Client: Which surface does this nanobody cover on its target, a DNA-binding XRE family transcriptional regulator from Paracoccus?

Target sequence: MSIKPAPRTVEPLVEAFATVLRRRRLAQDLSQEALARRADVSMRFVSLLELGRHMPTINTMQKLAKGLGVPLSDLVREAEAEPAKE

Starting nanobody: QVQLQESGGGLVQPGSSLRLSCAASGFDFSNYYMHWVRQAPGKGPEWVSSINPSGSMTWYATSVKGRFSISRDNPSKTLYLQMNSLRPEDSAVYYCAALARRRDSSTGKTNAYRGQGTQVTVSS

Co-folded model of the target and the binder:
């Protein structure tokens, strides 16, 4: 079975970005639907990202940052500062 | 019970400064991200600034960068926003918000608290 599609494990930075995204959205009292509309993405996509079930592209991350009214660099800086889970 | 109480708002002229405070109780303040969010009449909420639990990292909206300064004092459980060079477009109700670092493992929810707000009006 040399071509088994392994389930994608949650990468630490992807999980951190999901945590940051959810925290920033809730800080503004935005529903997932409201953020999705602002970012021009589907609500299902926001939900899956916040659960850590999708790896976002850089383009999608930029859309979400714009929807939150923050530079993408600020979201990534916050994500990189998350303590490592042990 | 959780409380967040903003104070320090008022009516000021353009170019003035104000310092907002948010007194917190009823939760582990030093482990929470803190935020300032403002809302003008007829508009949606607008994020203004954030600070991490230790206070070592801060973030600002581009519209306020260089004019506003967020800080926290963990022993007194107080969040601050120093607002300098105020403009009429800064007029809004300012809310502090506290967000837990991560989802609560038992509920799956991120604890989030928000104050009642303090009015800032910058008259032209």
């Amino acid at each position: 079975m040399s071509i088994k599609p392994a389930p994608r494990t949650v990468e630490p930075l992807v999980e951190a970005f999901a945590t940051v995204l959810r925290r920033r959205r809730l800080a503004q009292d935005l529903s997932q639907e409201a953020l999705a509309r602002r970012a021009d993405v589907s609500m299902r996509f926001v939900s899956l990202l916040e659960l850590g079930r999708h790896m976002p592209t850089i383009n999608t991350m930029q859309k979400l940052a714009k929807g939150l009214g923050v530079p993408l660099s600020d979201l990534v800086r916050e994500a990189e500062a998350e303590p490592a889970k042990e | 019970q959780v409380q967040l109480q903003e104070s320090g708002g008022g009516l000021v002229q353009p170019g003035s400064s104000l310092r907002l405070s948010c007194a917190a109780s009823g939760f582990d303040f030093s482990n929470y991200y803190m935020h300032w969010v403002r809302q003008a009449p007829g508009k949606g909420p607008e994020w203004v600034s954030s600070i991490n639990p230790s206070g070592s990292m801060t973030w600002y909206a581009t519209s306020v960068k260089g004019r506003f300064s967020i800080s926290r004092d963990n022993p007194s459980k107080t969040l601050y926003l120093q607002m300098n060079s105020l403009r009429p477009e800064d007029s809004a109700v300012y809310y502090c918000a506290a967000l837990a670092r991560r989802r609560d493992s038992s509920t799956g929810k991120t604890n989030a608290y928000r104050g009642q707000g303090t009015q800032v009006t910058v008259s032209s």

Consultant: It covers two mostly helical stretches, around target residues 19 to 30 and 68 to 85, rich in arginine with hydrophobic side chains in between. Numbering is sequential along each chain and follows no antibody scheme. All structures and outcomes here are computed predictions, untested by experiment. Each mutant is compared with the parent sequence, meaning the best design so far.

Client: For binding to the target, is Y33Q an upgrade or a downgrade?

Consultant: A large predicted downgrade. The binder's Y33, in CDR1, lies against target R23 and E78 and hydrogen-bonds to R23 and E82. The mutant cannot be placed reliably on the target. Glutamine can still form hydrogen bonds, so the missing ring is the likelier problem.

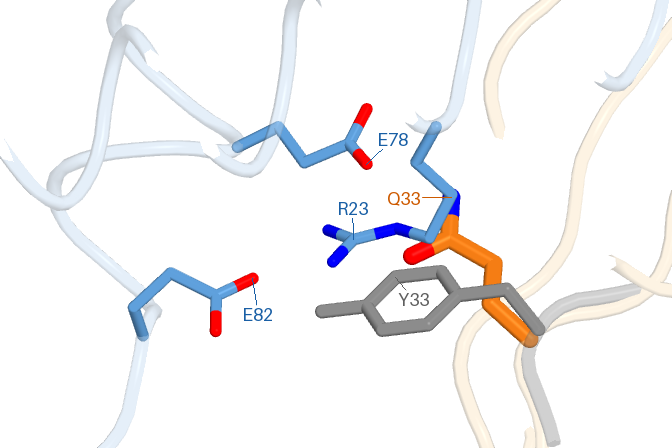
Y33Q laid onto the parent's pose, with the old side chain gray, the new one orange, and target R23, E78 and E82 blue. The close-ups each come from a single predicted structure, whose polar contacts are dashed; the text goes by what most predictions agree on, which may be fewer bonds.

Client: Does the R102Y mutant still hold onto the target as well as before?

Consultant: No, it is predicted to hold on far less well. In CDR3, R102 hydrogen-bonds to the backbone of target P83 and rests against K85. With tyrosine, no dependable complex emerges. A rigid ring may be unable to reproduce arginine's flexible reach toward that backbone.

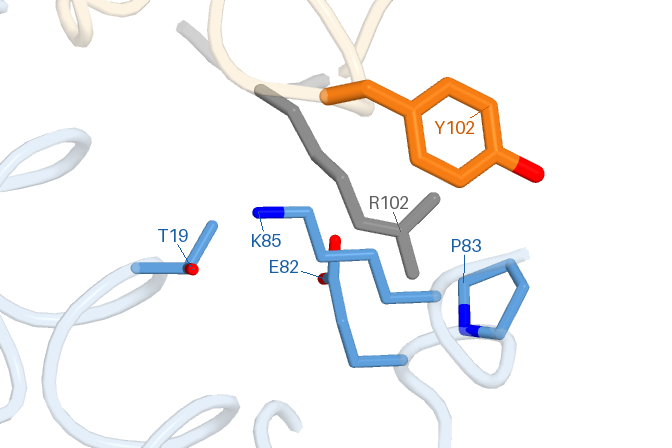
R102Y beside target T19, E82, P83 and K85.

Client: How does Y33R compare with the parent sequence?

Consultant: It is expected to underperform badly, and its position on the target is uncertain. The replacement removes the ring lying against target R23 and brings a positive charge near that arginine, which may outweigh any attraction to E78 and E82.

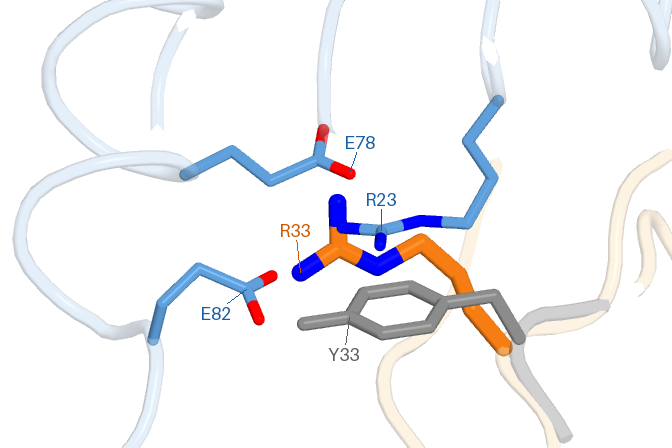
Y33R laid onto the parent's pose, with target R23, E78 and E82.

Client: With Y33F, would the binder hold on more firmly?

Consultant: Yes, more firmly, by prediction. Phenylalanine keeps the packing against target R23 and E78 while giving up the hydrogen bonds to R23 and E82. The ring seems to be what counts, and the hydroxyl may not repay the cost of shedding its water. Y33F joins the parent sequence.

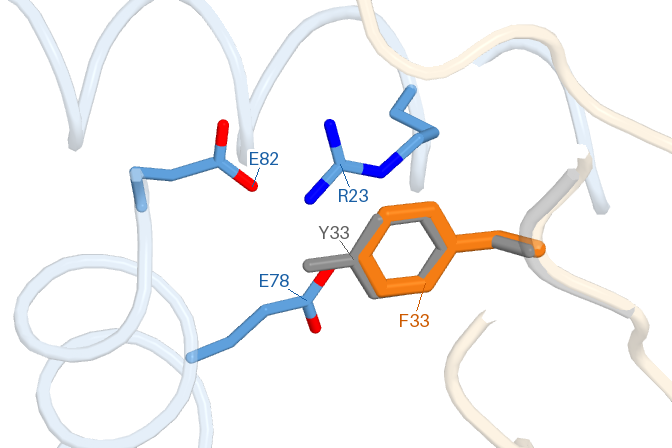
Y33F beside target R23, E78 and E82.

Client: Does G108D improve recognition of the target?

Consultant: No, predicted recognition worsens sharply. G108 in CDR3 only grazes target R22, and although aspartate could in principle pair with that arginine, the mutant has no convincing placement. Perhaps the loop needs glycine's backbone freedom or lacks room for a side chain.

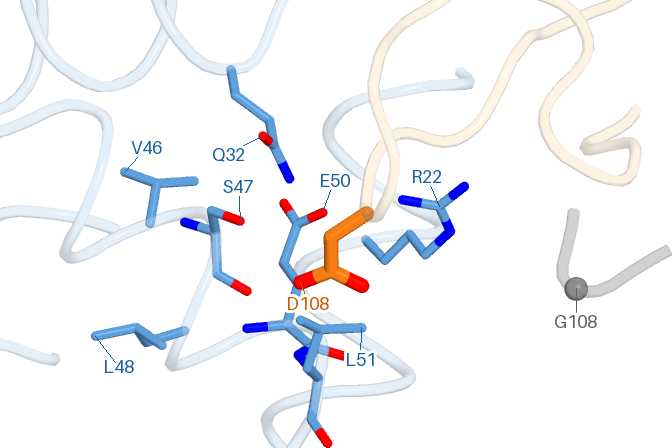
G108D laid onto the parent's pose, near target residues including R22, E50 and L51.

Client: Does F33W weaken or strengthen the binder's grip?

Consultant: It greatly weakens the modelled grip. The binder's F33 fits against target R23 and E78, whereas tryptophan leaves the binding arrangement unresolved. Together with the other replacements here, this suggests a site that suits a single nonpolar ring and cannot fit a double one.

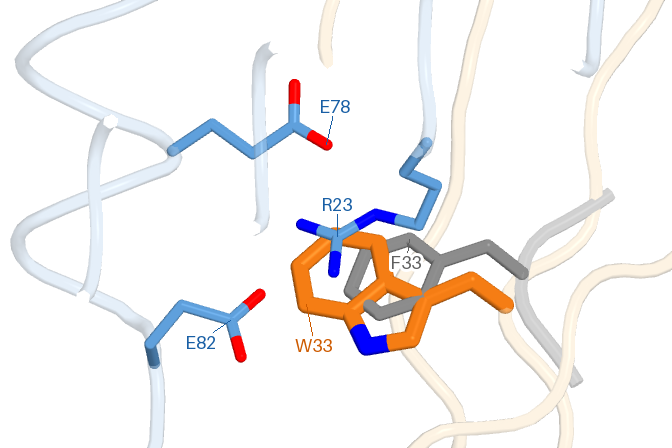
F33W with target R23, E78 and E82.

Client: Is M57F an upgrade or a downgrade for binding?

Consultant: A steep downgrade, as computed. M57 in CDR2 lies against R77 and A81 on a target helix, and the mutant gives no trustworthy complex. Both side chains are hydrophobic, but methionine can probably bend along this surface in a way that phenylalanine cannot.

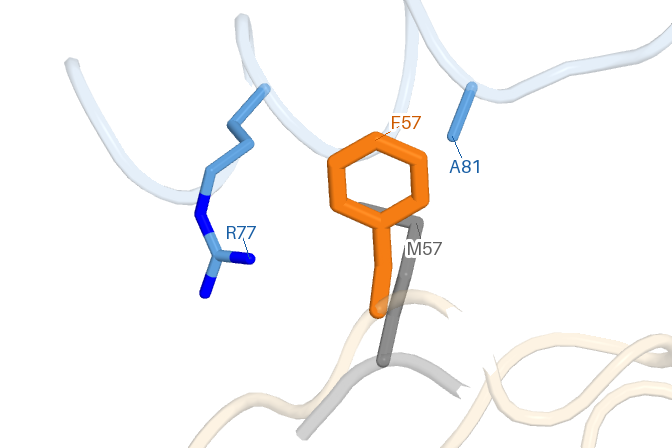
M57F beside target R77 and A81.

Client: Does R103Q hold on as well as the parent sequence?

Consultant: No, its predicted hold is much poorer. R103 in CDR3 touches target R22, despite their like charges, and hydrogen-bonds to the backbone of target E50. Glutamine would remove the repulsion, yet the mutant finds no clear position. Arginine's packing and reach may be worth more than its charge costs.

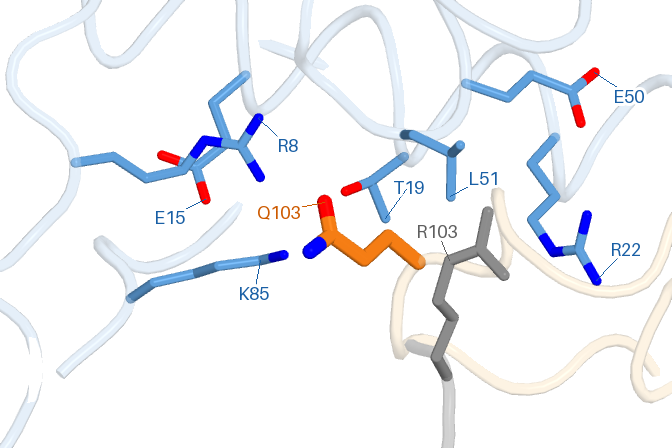
R103Q laid onto the parent's pose, near target residues including T19, R22 and E50.

Client: How does A112L affect the binder?

Consultant: It probably falls far short of the parent sequence. A112 in CDR3 just brushes target L26, so a larger hydrophobic group might seem a natural partner. With leucine, however, the complex is poorly defined. A light contact need not mean there is space to fill.

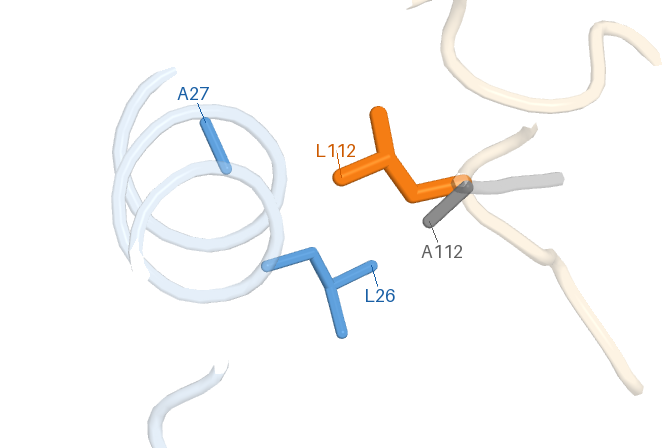
A112L beside target L26 and A27.

Client: Would A100Y make the binder hold on more firmly?

Consultant: No, far less firmly in the prediction. A100 in CDR3 makes only glancing contact with target R23, and the mutant has no reliable binding geometry. Tyrosine could crowd the target helix or reshape the loop, but the contacts do not settle the cause.

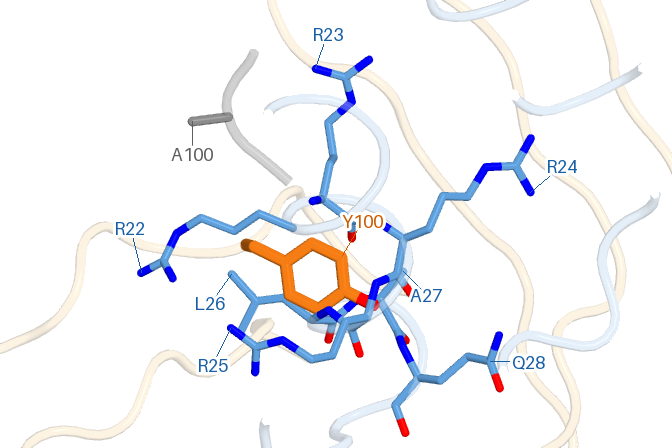
A100Y laid onto the parent's pose, along target residues R22 to Q28.

Client: Does A97M confer better recognition?

Consultant: No, computed recognition is much worse. At the base of CDR3, methionine touches target A27 as alanine does. Elsewhere, though, binder P45 loses its contact with target Q28, and binder R102 with target K85. The longer side chain may nudge the binder out of its seating.

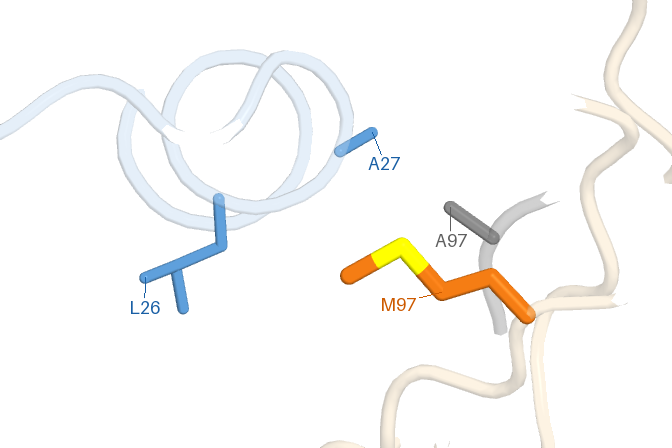
A97M beside target L26 and A27.

Client: Could you tell me whether R101E weakens or strengthens the grip?

Consultant: It is predicted to weaken it severely. R101 in CDR3 hydrogen-bonds to target R23 through its own backbone, and the mutant cannot be positioned with confidence. Glutamate has the same backbone, so that bond alone does not explain the loss.

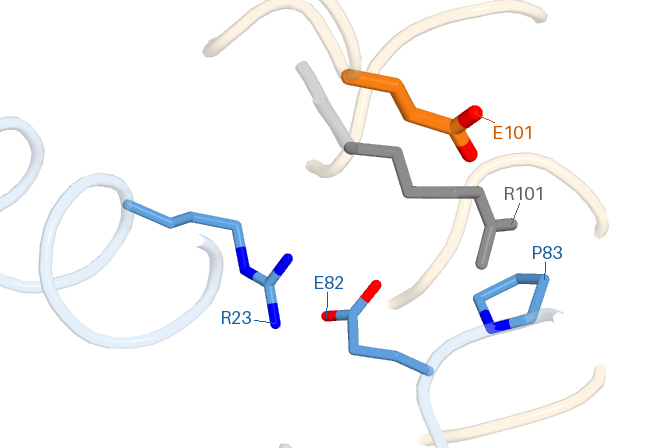
R101E near target R23, E82 and P83.

Client: And is R101Y an upgrade or a downgrade?

Consultant: A major predicted downgrade. The parent's backbone bond to target R23 gives way to an uncertain complex. Since tyrosine is neutral, added negative charge cannot account for both results at this position. Arginine itself may help maintain the loop's shape.

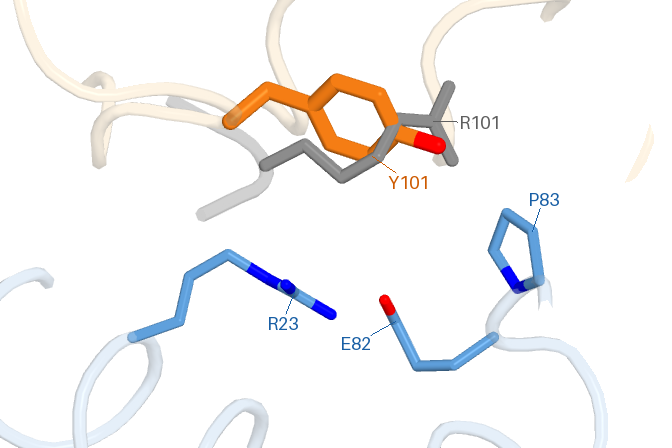
R101Y laid onto the parent's pose, with target R23, E82 and P83.

Client: Does the L99I mutant hold onto the target as well as before?

Consultant: Yes, and it is predicted to hold even better. At this CDR3 position, leucine and isoleucine both nestle against target R23, L26 and A27, so the partners alone do not explain the gain. Isoleucine branches closer to the backbone, which may improve the fit or steady the loop without adding bulk. The parent sequence now carries Y33F and L99I.

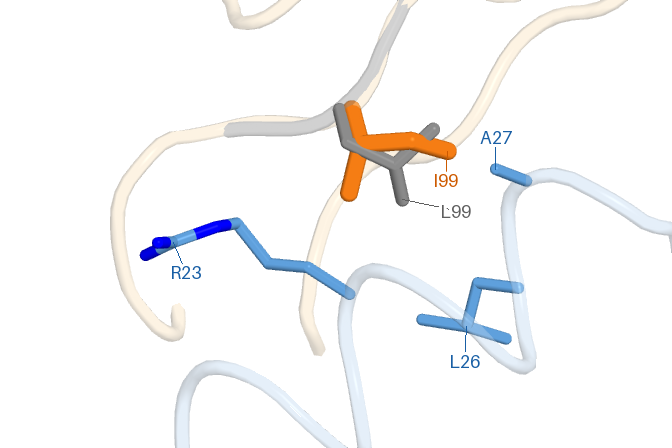
L99I beside target R23, L26 and A27.

Client: How does T110W measure up against that parent sequence?

Consultant: It probably matches it. T110 in CDR3 hydrogen-bonds to target R22 and touches L26. Tryptophan loses the bond but spreads across target T19, R22, R23 and L26. The wider packing seems only to compensate, and threonine stays.

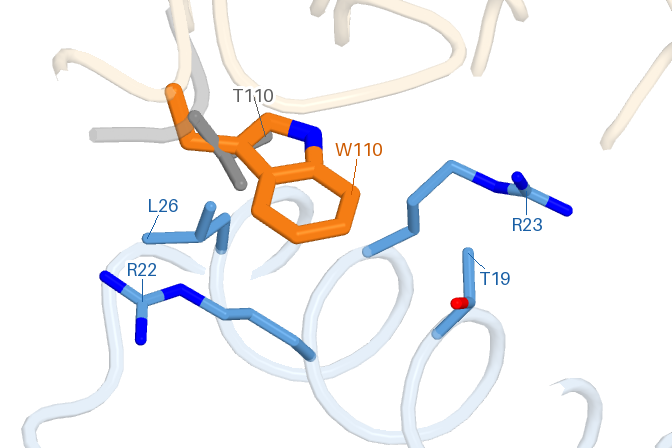
T110W with target T19, R22, R23 and L26.

Client: Would the hold be firmer with A97F?

Consultant: No, it is expected to be much looser. In the current parent sequence, A97 scarcely reaches target A27. Phenylalanine presses against target A27 and D29, but the binder's framework V37 loses contact with target Q28. As with methionine, bulk here appears to disturb the neighbouring packing.

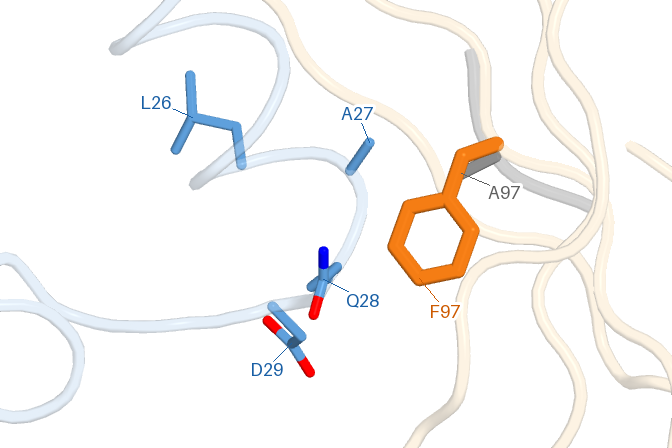
A97F beside target L26, A27, Q28 and D29.

Client: Does R101W strengthen the grip or weaken it?

Consultant: It weakens the predicted grip greatly. Where binder R101 makes its backbone bond to target R23, tryptophan yields no credible arrangement to inspect. An acid and two aromatics all fare poorly, which suggests a role for arginine's charge or shape that the contacts do not reveal.

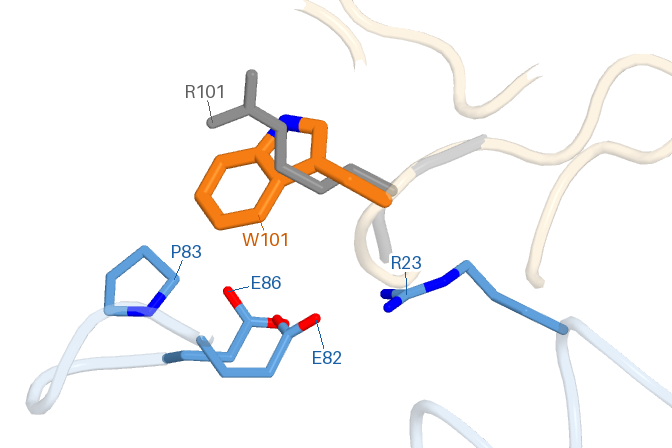
R101W near target R23, E82, P83 and E86.

Client: Which design ranks highest overall?

Consultant: The one carrying Y33F and L99I. It ranks far above the start, with moderate confidence in its predicted interface.

Its sequence is: QVQLQESGGGLVQPGSSLRLSCAASGFDFSNYFMHWVRQAPGKGPEWVSSINPSGSMTWYATSVKGRFSISRDNPSKTLYLQMNSLRPEDSAVYYCAAIARRRDSSTGKTNAYRGQGTQVTVSS

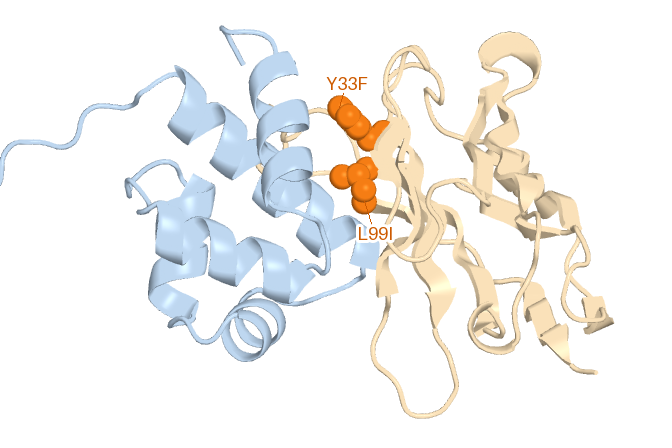
The final complex, with the target pale blue, the binder pale orange, and the Y33F and L99I side chains as orange spheres.

Client: What does this target want from a binder?

Consultant: The predictions favor closely fitted nonpolar side chains around target R23: phenylalanine at binder position 33, which also meets target E78, and isoleucine at 99, which also covers target L26 and A27.

Several positions carry the rest of the modelled interface, though their preferences are untested. Binder H35 meets target A27, while framework V37, P45 and W47 gather around target Q28. In CDR2, S50 hydrogen-bonds to target R24, the T58 backbone bonds to target R77, and W59 lies across target D74, R77 and E78.

Among the alternatives tried, the predictions favor a binder with flexible methionine at 57, alanine at 97, 100 and 112, and glycine at 108. They also favor keeping arginine at 101, 102 and 103, although the latter two make no clear contact in the final complex. Position 110 accepts either threonine or tryptophan. What they argue against is glutamine, arginine or an oversized ring at 33, extra bulk at the small positions, and acidic replacements at 101 or 108, however inviting the target's arginines look.